User: What is the target?

Model: It is a LytTR family DNA-binding domain-containing protein from Polyangia, possibly just one domain of it.

User: Where is the binding site? Here are the sequences.

Target: MRLPVTTREGIILVDPQVLTHAVFDGALVTLHLDGRTLLTDQSLQDLEDRLSAAAFERVHRRALVNLEKIERLEPLETGGYNARMPGGDVVPISRQAARRLRRRLGLS

Starting minibinder: QIDFRRLREDFRRALAVLFRRAGRRNAAEFREDARELFRRFFRRLLRAGASEAEIRRRMREYQAEFLAALRRFGIEEAEEED

Predicted structure:
Amino acid sequence: MRLPVTTREGIILVDPQVLTHAVFDGALVTLHLDGRTLLTDQSLQDLEDRLSAAAFERVHRRALVNLEKIERLEPLETGGYNARMPGGDVVPISRQAARRLRRRLGLS
Amino acid sequence: QIDFRRLREDFRRALAVLFRRAGRRNAAEFREDARELFRRFFRRLLRAGASEAEIRRRMREYQAEFLAALRRFGIEEAEEED
């Protein structure tokens, strides 16, 4: 399944496997694709639905992360993590999301 | 050249319509109407050939106007992030 994304030049069909994370900034969602970005008017909820049983996790209300693309999880004193993504972005993962993440990744 | 002044005026008119209808909408319907308004203007900026930086700037301006309108109409959710 490919994710359609409307751009200035037309519709790009994005392979979910190259999508690393999606971040809402209050106005638009930015899709991060292995070193480049695309803007979209799709919501994180729309993306979550379209990318259903794939390796994506809603790690807080403004971020959706491809778990297979996390380079490193850095534990926080609060019980959550910082997820280091390709390209240098750091996405925080709340304590609640961290519990789901550990279960999904087989970490006890 | 992109006429950002005309687009902003069009956005303001569409925003006025959204709020005139708000009394006939539940919260979920209003949120969806607002999302569709933002989608429409995002697509207009794309069709007009706006750069990524221009789109980000204009959409943030539109969002600021939306939030200001929420406050003027006394909606308790005016302080929401979305």

Model: The binder's second and third helices face a patch of target strands and loops. Target Leu28 and Leu39 offer hydrophobic surface, bordered by polar residues such as Arg8, Asp25, Thr30 and Asp41. All structures and effects here are computed, not measured, and each outcome comes from comparing predicted interfaces.

User: Taking the start as the working design, what do p.Arg39Glu in helix 2 and p.Gln63Leu in helix 3 do?

Model: The pair is predicted to diminish binding. Binder Arg39 lies against target Asp41 and forms a salt bridge with target Asp46, whereas glutamate puts a negative charge beside Asp41. Leu63 touches target Ala27 but cannot keep glutamine's hydrogen bond to the target's Gly26 backbone. Either change could be responsible, and neither is kept.

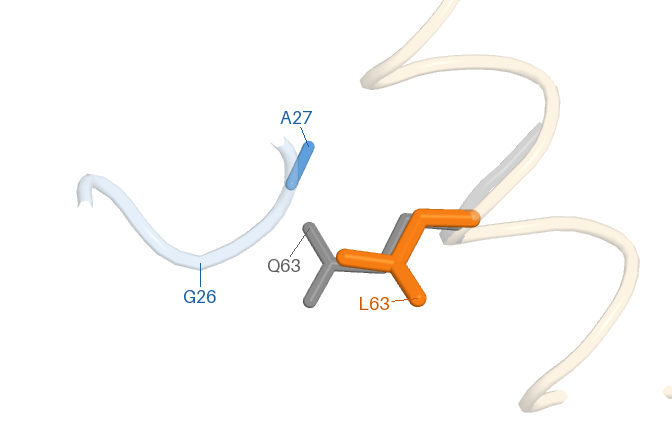
p.Gln63Leu near target Gly26 and Ala27, with the old side chain gray, the new one orange and target residues blue. Here and below, any dashes link polar atoms that lie close in one sampled model; the discussion ignores those that don't recur across predictions.

User: What about p.Ala50Ile, in the loop between those helices, with p.Glu52Lys in helix 3?

Model: They are expected to hurt badly, and the working design stands. Binder Ala50 only grazes target Arg8, while Glu52 rests on target Leu39. The candidate has no reliable predicted placement, so added bulk and charge reversal remain possible causes only.

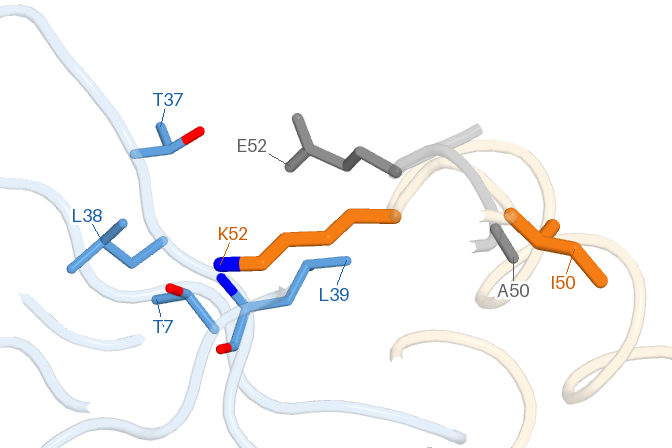
p.Glu52Lys and p.Ala50Ile overlaid on the earlier pose, with target Thr7, Thr37, Leu38 and Leu39.

User: And p.Gln63Asn alone?

Model: The predicted effect is positive, making this the working design. The shorter amide gives up the hydrogen bond to target Gly26 but nestles against both Gly26 and Ala27, and binder Phe38 now reaches Ala27 too. A closer fit to this loop may outweigh the losses, which include binder Leu46's contact with target Thr6 and binder Arg56's salt bridge to target Asp25.

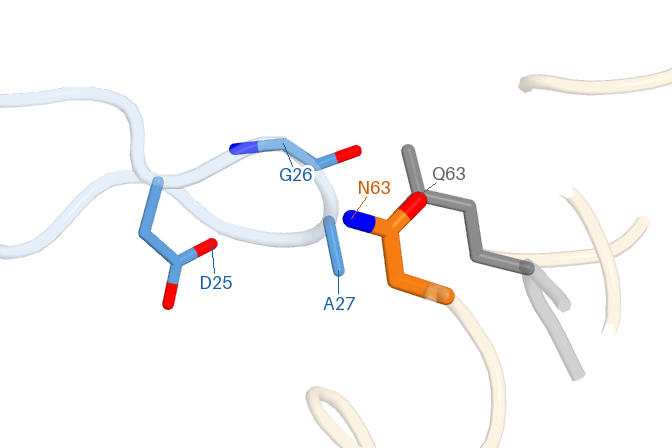
p.Gln63Asn beside target Asp25, Gly26 and Ala27.

User: How does p.Arg60Gln in helix 3 fare with p.Glu80Asp in the C-terminal tail?

Model: This candidate is predicted to boost binding, and both substitutions carry forward. Binder position 60 just brushes target Asp25 before and after. Asp80 settles against target Arg62 in a salt bridge, where glutamate hardly made contact, and binder Ala50 gains a backbone hydrogen bond to target Arg8. The new charge pair is a plausible cause, though it is not isolated.

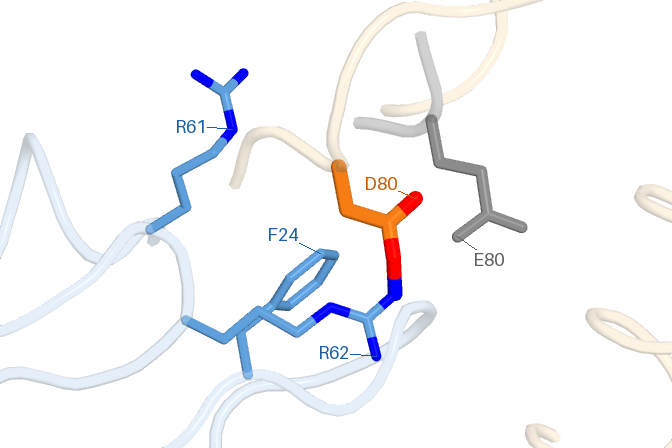
p.Glu80Asp with target Phe24, Arg61 and Arg62.

User: What happens with p.Arg39Glu and p.Phe42Ile, both in helix 2?

Model: They are predicted to be strongly deleterious and are dropped. In the working design, binder Arg39 hydrogen bonds to the backbone of target Asp41, and Phe42 spreads across target Leu28, Leu39, Thr40 and Asp41. No dependable complex emerges for the candidate. Isoleucine may cover less than the ring does, and glutamate may be repelled by Asp41.

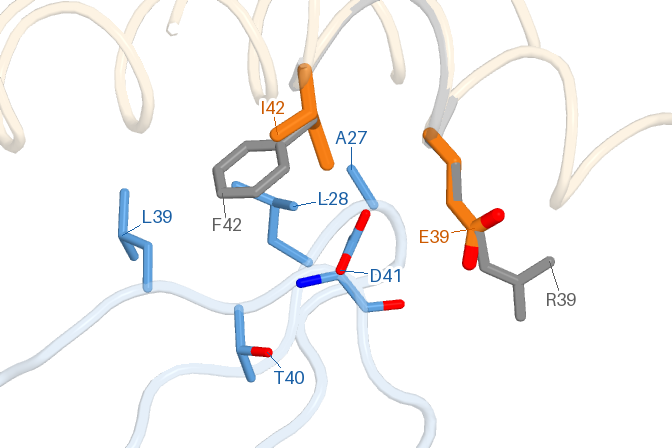
p.Phe42Ile and p.Arg39Glu overlaid on the earlier pose, with target Leu28, Leu39, Thr40 and Asp41.

User: What about p.Glu52Ile with p.Asp80Asn?

Model: The predicted effect is sharply negative, so neither stays. Binder Ile52 still touches target Leu39 but cannot make glutamate's hydrogen bond to target Thr37. Uncharged Asn80 loses the salt bridge and its hold on target Arg62, and binder Ala50's bond to target Arg8 disappears. The polar losses probably matter, but their shares are unknown.

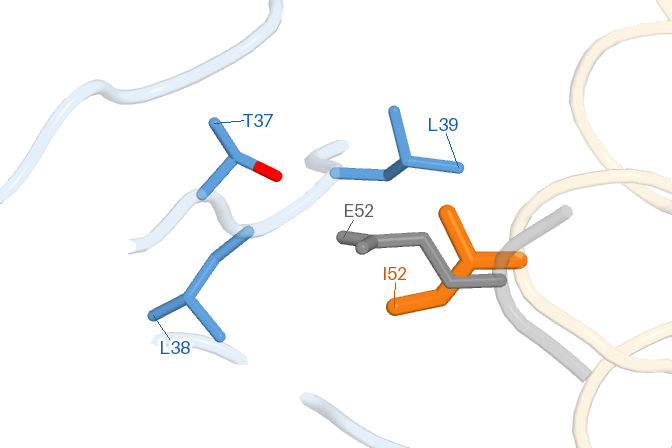
p.Glu52Ile beside target Thr37, Leu38 and Leu39.

User: And p.Arg56Asp in helix 3 with p.Asp82Thr at the tail's tip?

Model: These are expected to hurt greatly and are set aside. Binder Arg56 hydrogen bonds to target Thr30 and leans on target Leu39, while Asp82 has no lasting contact. The candidate's position is uncertain, but a short acid would plausibly miss Thr30 and sit poorly near target Asp25.

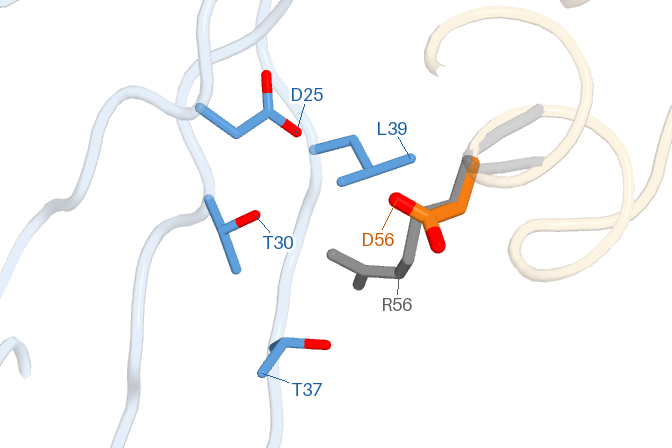
p.Arg56Asp overlaid on the earlier pose, with target Asp25, Thr30, Thr37 and Leu39.

User: What does p.Glu79Asp do in the tail?

Model: It is predicted to be neutral, so Glu79 remains. Binder Asp79 forms a salt bridge with target Arg61, where glutamate has no consistent partner at this stage. The contacts do not explain why that brings no gain.

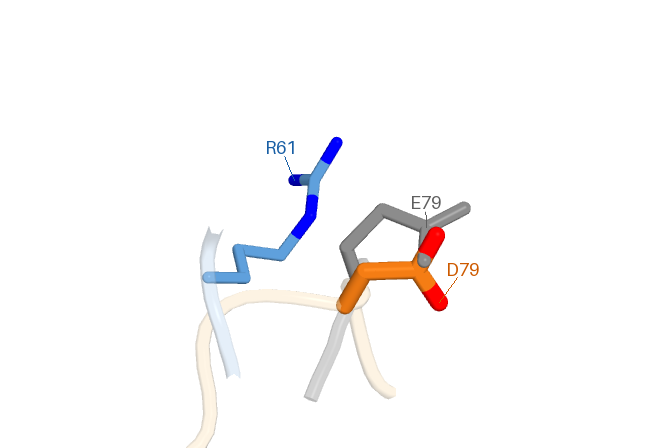
p.Glu79Asp beside target Arg61.

User: How about p.Arg39Asn with p.Asn63Gly?

Model: The pair is predicted to diminish binding considerably and is not adopted. Binder Asn39 still touches target Asp41 but loses the hydrogen bond to its backbone. Gly63, lacking a side chain, lets go of target Gly26 and Ala27 and may also loosen helix 3. Both changes take something from the interface, so neither can be singled out.

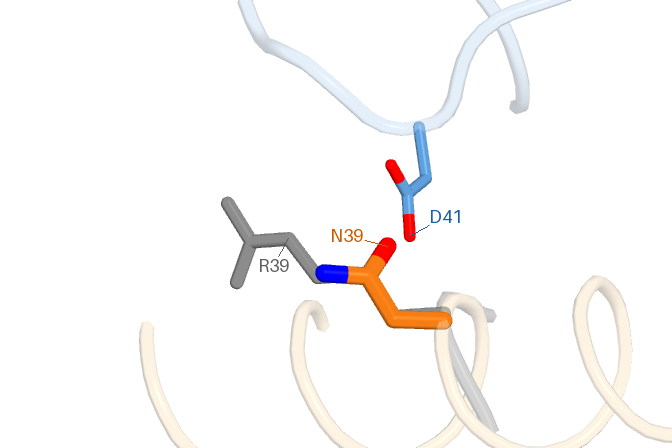
p.Arg39Asn beside target Asp41.

User: What follows from p.Met59Leu in helix 3 and p.Asp82Asn?

Model: Their predicted effect is negative, leaving the working design unchanged. Binder Met59 spans target Ala27 and Leu28, while the shorter, branched leucine reaches only Leu28. Position 82 has no stable target contact either way. Lost reach at 59 is the visible explanation, though the tail's lost charge could contribute.

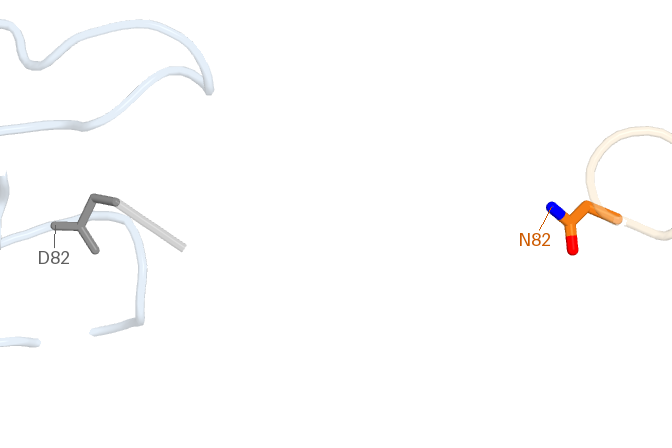
p.Asp82Asn with the old binder overlaid on the new pose and no target residue near enough to draw.

User: And p.Leu46Tyr in helix 2?

Model: On its own it is predicted to be highly deleterious, so leucine stays. Binder Leu46 fits against target Thr7 and Arg8. Tyrosine retains only Thr7, and binder Phe38 loses target Ala27. The large ring probably fits this spot poorly and shifts the helix.

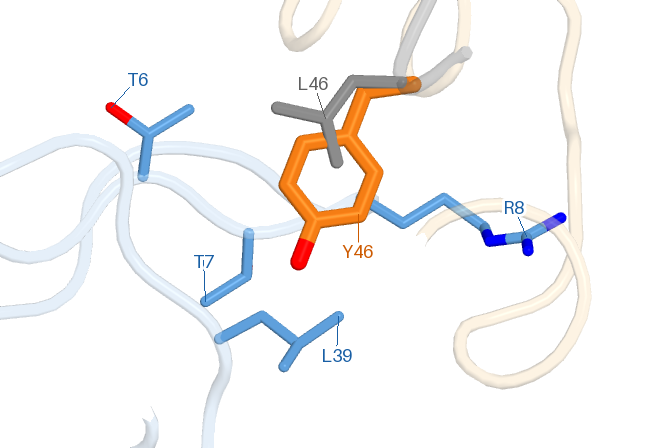
p.Leu46Tyr among target Thr6, Thr7, Arg8 and Leu39.

User: What about p.Ala34Arg with p.Arg39Tyr, both in helix 2?

Model: They are expected to help, and both join the working design. Binder Ala34 has no steady partner, but the long arginine reaches the backbone of target Gly26 with a hydrogen bond. Tyr39 keeps contact with target Asp41, extends to Leu28 and Gln42, and swaps the hydrogen bond with Asp41's backbone for one with Ser43's. A ring bearing a hydroxyl seems suited to this partly hydrophobic, partly polar surface, though both substitutions may contribute.

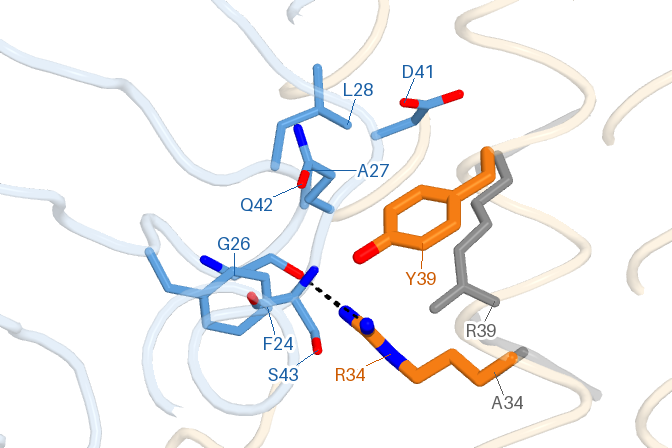
p.Arg39Tyr and p.Ala34Arg with target Gly26, Leu28, Asp41, Gln42 and Ser43.

User: How do p.Leu46Val and p.Glu79Pro compare with that?

Model: Their predicted effect is strongly negative, and both are discarded. Binder Val46 touches target Arg8 but not Thr7. Glu79 by now has a salt bridge and a backbone hydrogen bond with target Arg61, and proline loses both. Binder Phe38 also leaves target Ala27, and Tyr39 leaves target Leu28 and Gln42. New bonds from binder Arg35 to target Asp46 and from binder Asn63 to target Gly26 apparently cannot compensate.

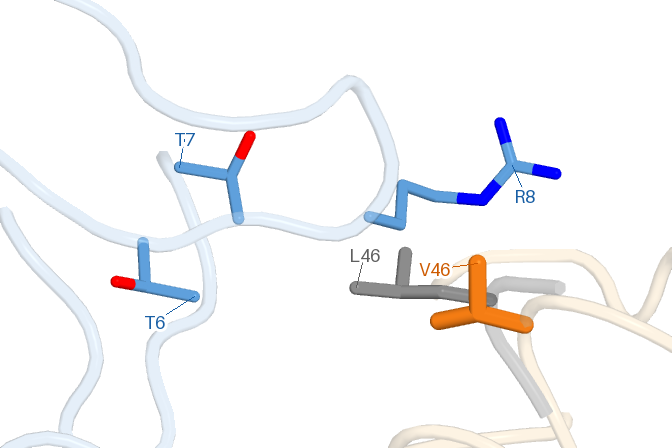
p.Leu46Val beside target Thr6, Thr7 and Arg8.

User: What does p.Tyr39Lys do alone?

Model: It is predicted to diminish binding, so tyrosine is retained. Binder Lys39 touches only target Asp41, giving up Leu28, Gln42 and the hydrogen bond to Ser43. This suggests that tyrosine's breadth and hydroxyl are worth more here than a positive charge near Asp41.

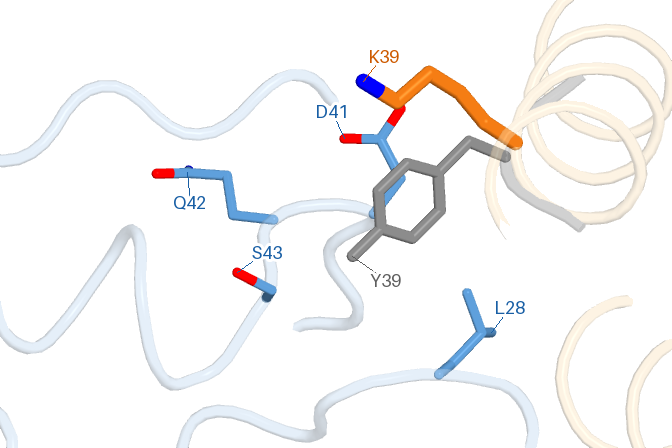
p.Tyr39Lys with target Leu28, Asp41, Gln42 and Ser43.

User: And p.Tyr39Lys together with p.Asp82Arg?

Model: This too is expected to hurt and is not kept. Binder Lys39 again holds only target Asp41. In the working design, Asp82 now lies against target Ser43 and Leu44, hydrogen bonds to the Leu44 backbone and pairs with target Arg58. Arginine keeps none of this, perhaps through charge repulsion. Since lysine alone gives a similar predicted setback, the tail's added cost is unclear.

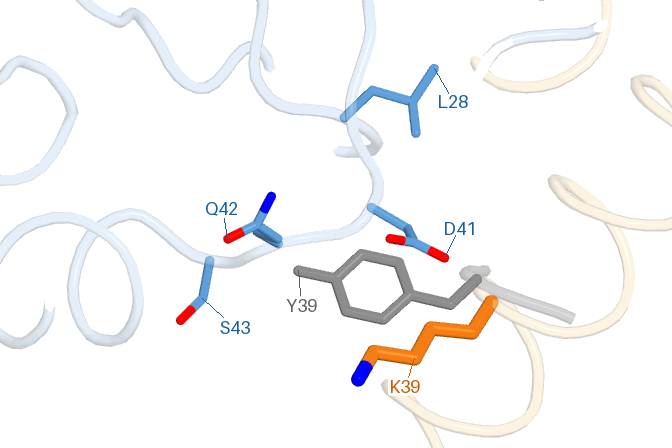
p.Tyr39Lys in the double substitution, with target Leu28, Asp41, Gln42 and Ser43.

User: What about p.Glu52His with p.Arg56Tyr?

Model: They are predicted to be severely deleterious, so the working design holds. Binder Glu52 hydrogen bonds to target Thr37 and touches target Leu39, while Arg56 bonds to target Thr30. The candidate cannot be placed with confidence. Stiff rings may be unable to reach these threonines as the flexible, charged side chains do.

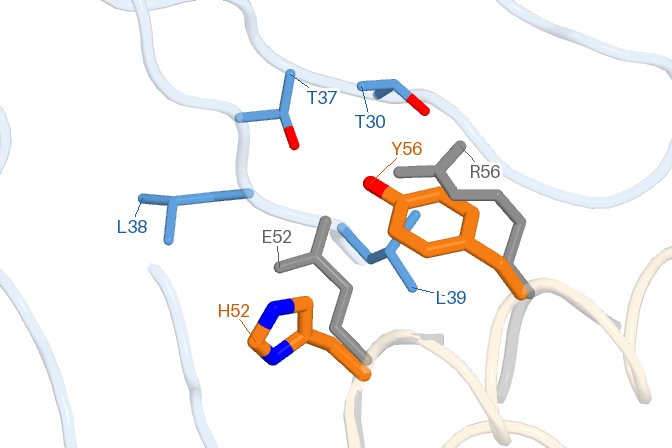
p.Glu52His and p.Arg56Tyr overlaid on the earlier pose, with target Thr30, Thr37, Leu38 and Leu39.

User: And p.Ser51Thr in the connecting loop with p.Glu81Ala in the tail?

Model: The pair is predicted to diminish binding markedly and is rejected. Binder position 51 skims target Arg8 either way, and Ala81 loses only glutamate's faint contact with target Phe24 and Arg61. Binder Tyr39 slips off target Gln42, while binder Arg35 gains a salt bridge to target Asp46. These small shifts do not account for so large an effect.

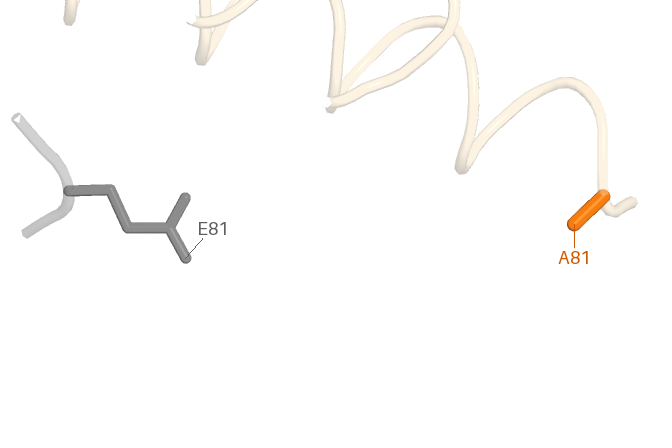
p.Glu81Ala with the old binder overlaid on the new pose and no target residue near enough to draw.

User: Which design comes out best overall?

Model: It is the one carrying p.Ala34Arg, p.Arg39Tyr, p.Arg60Gln, p.Gln63Asn and p.Glu80Asp. It is predicted to bind far better than the start, with a confidently modelled interface.

Its sequence is: QIDFRRLREDFRRALAVLFRRAGRRNAAEFREDRRELFYRFFRRLLRAGASEAEIRRRMQEYNAEFLAALRRFGIEEAEDED

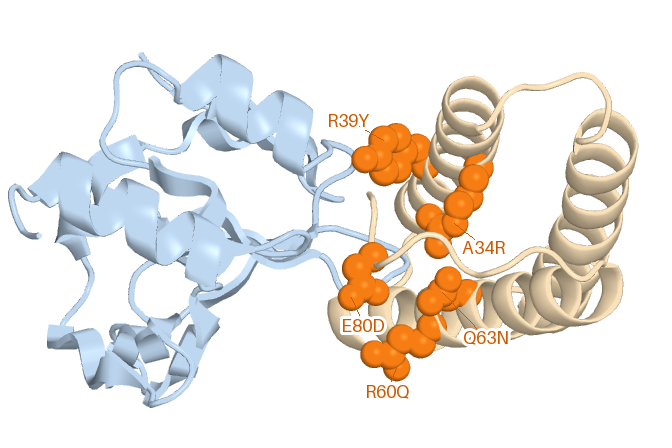
The whole final complex, with the target pale blue, the binder pale orange and side chains differing from the start as orange spheres.

User: What does this target want from a binder?

Model: The predictions favor a hydrophobic center over target Leu28 and Leu39, supplied by binder Phe42, Ile55 and Met59. Beside it they favor tyrosine at binder position 39, for broad contact and a hydrogen bond to target Ser43, and leucine at 46, against target Thr7 and Arg8. These two preferences, and the short amide of Asn63 at the target's Gly26 loop, have support from single substitutions.

Evidence for the polar rim comes from paired changes. It favors long hydrogen-bonding side chains, with binder Arg34 reaching target Gly26, Glu52 reaching Thr37 and Arg56 reaching Thr30. Binder Arg43 also pairs with target Asp41. An acidic tail appears to suit the target's Arg58, Arg61 and Arg62, although its pairings shift between models, with Glu79 and Asp82 holding on in the final one.

The predictions argue against an acid at binder position 39 and a bulky ring at 46. More tentatively, they disfavor shrinking 42, 46 or 59, removing the side chain at 63, replacing Glu52 or Arg56, and stripping negative charge from the tail.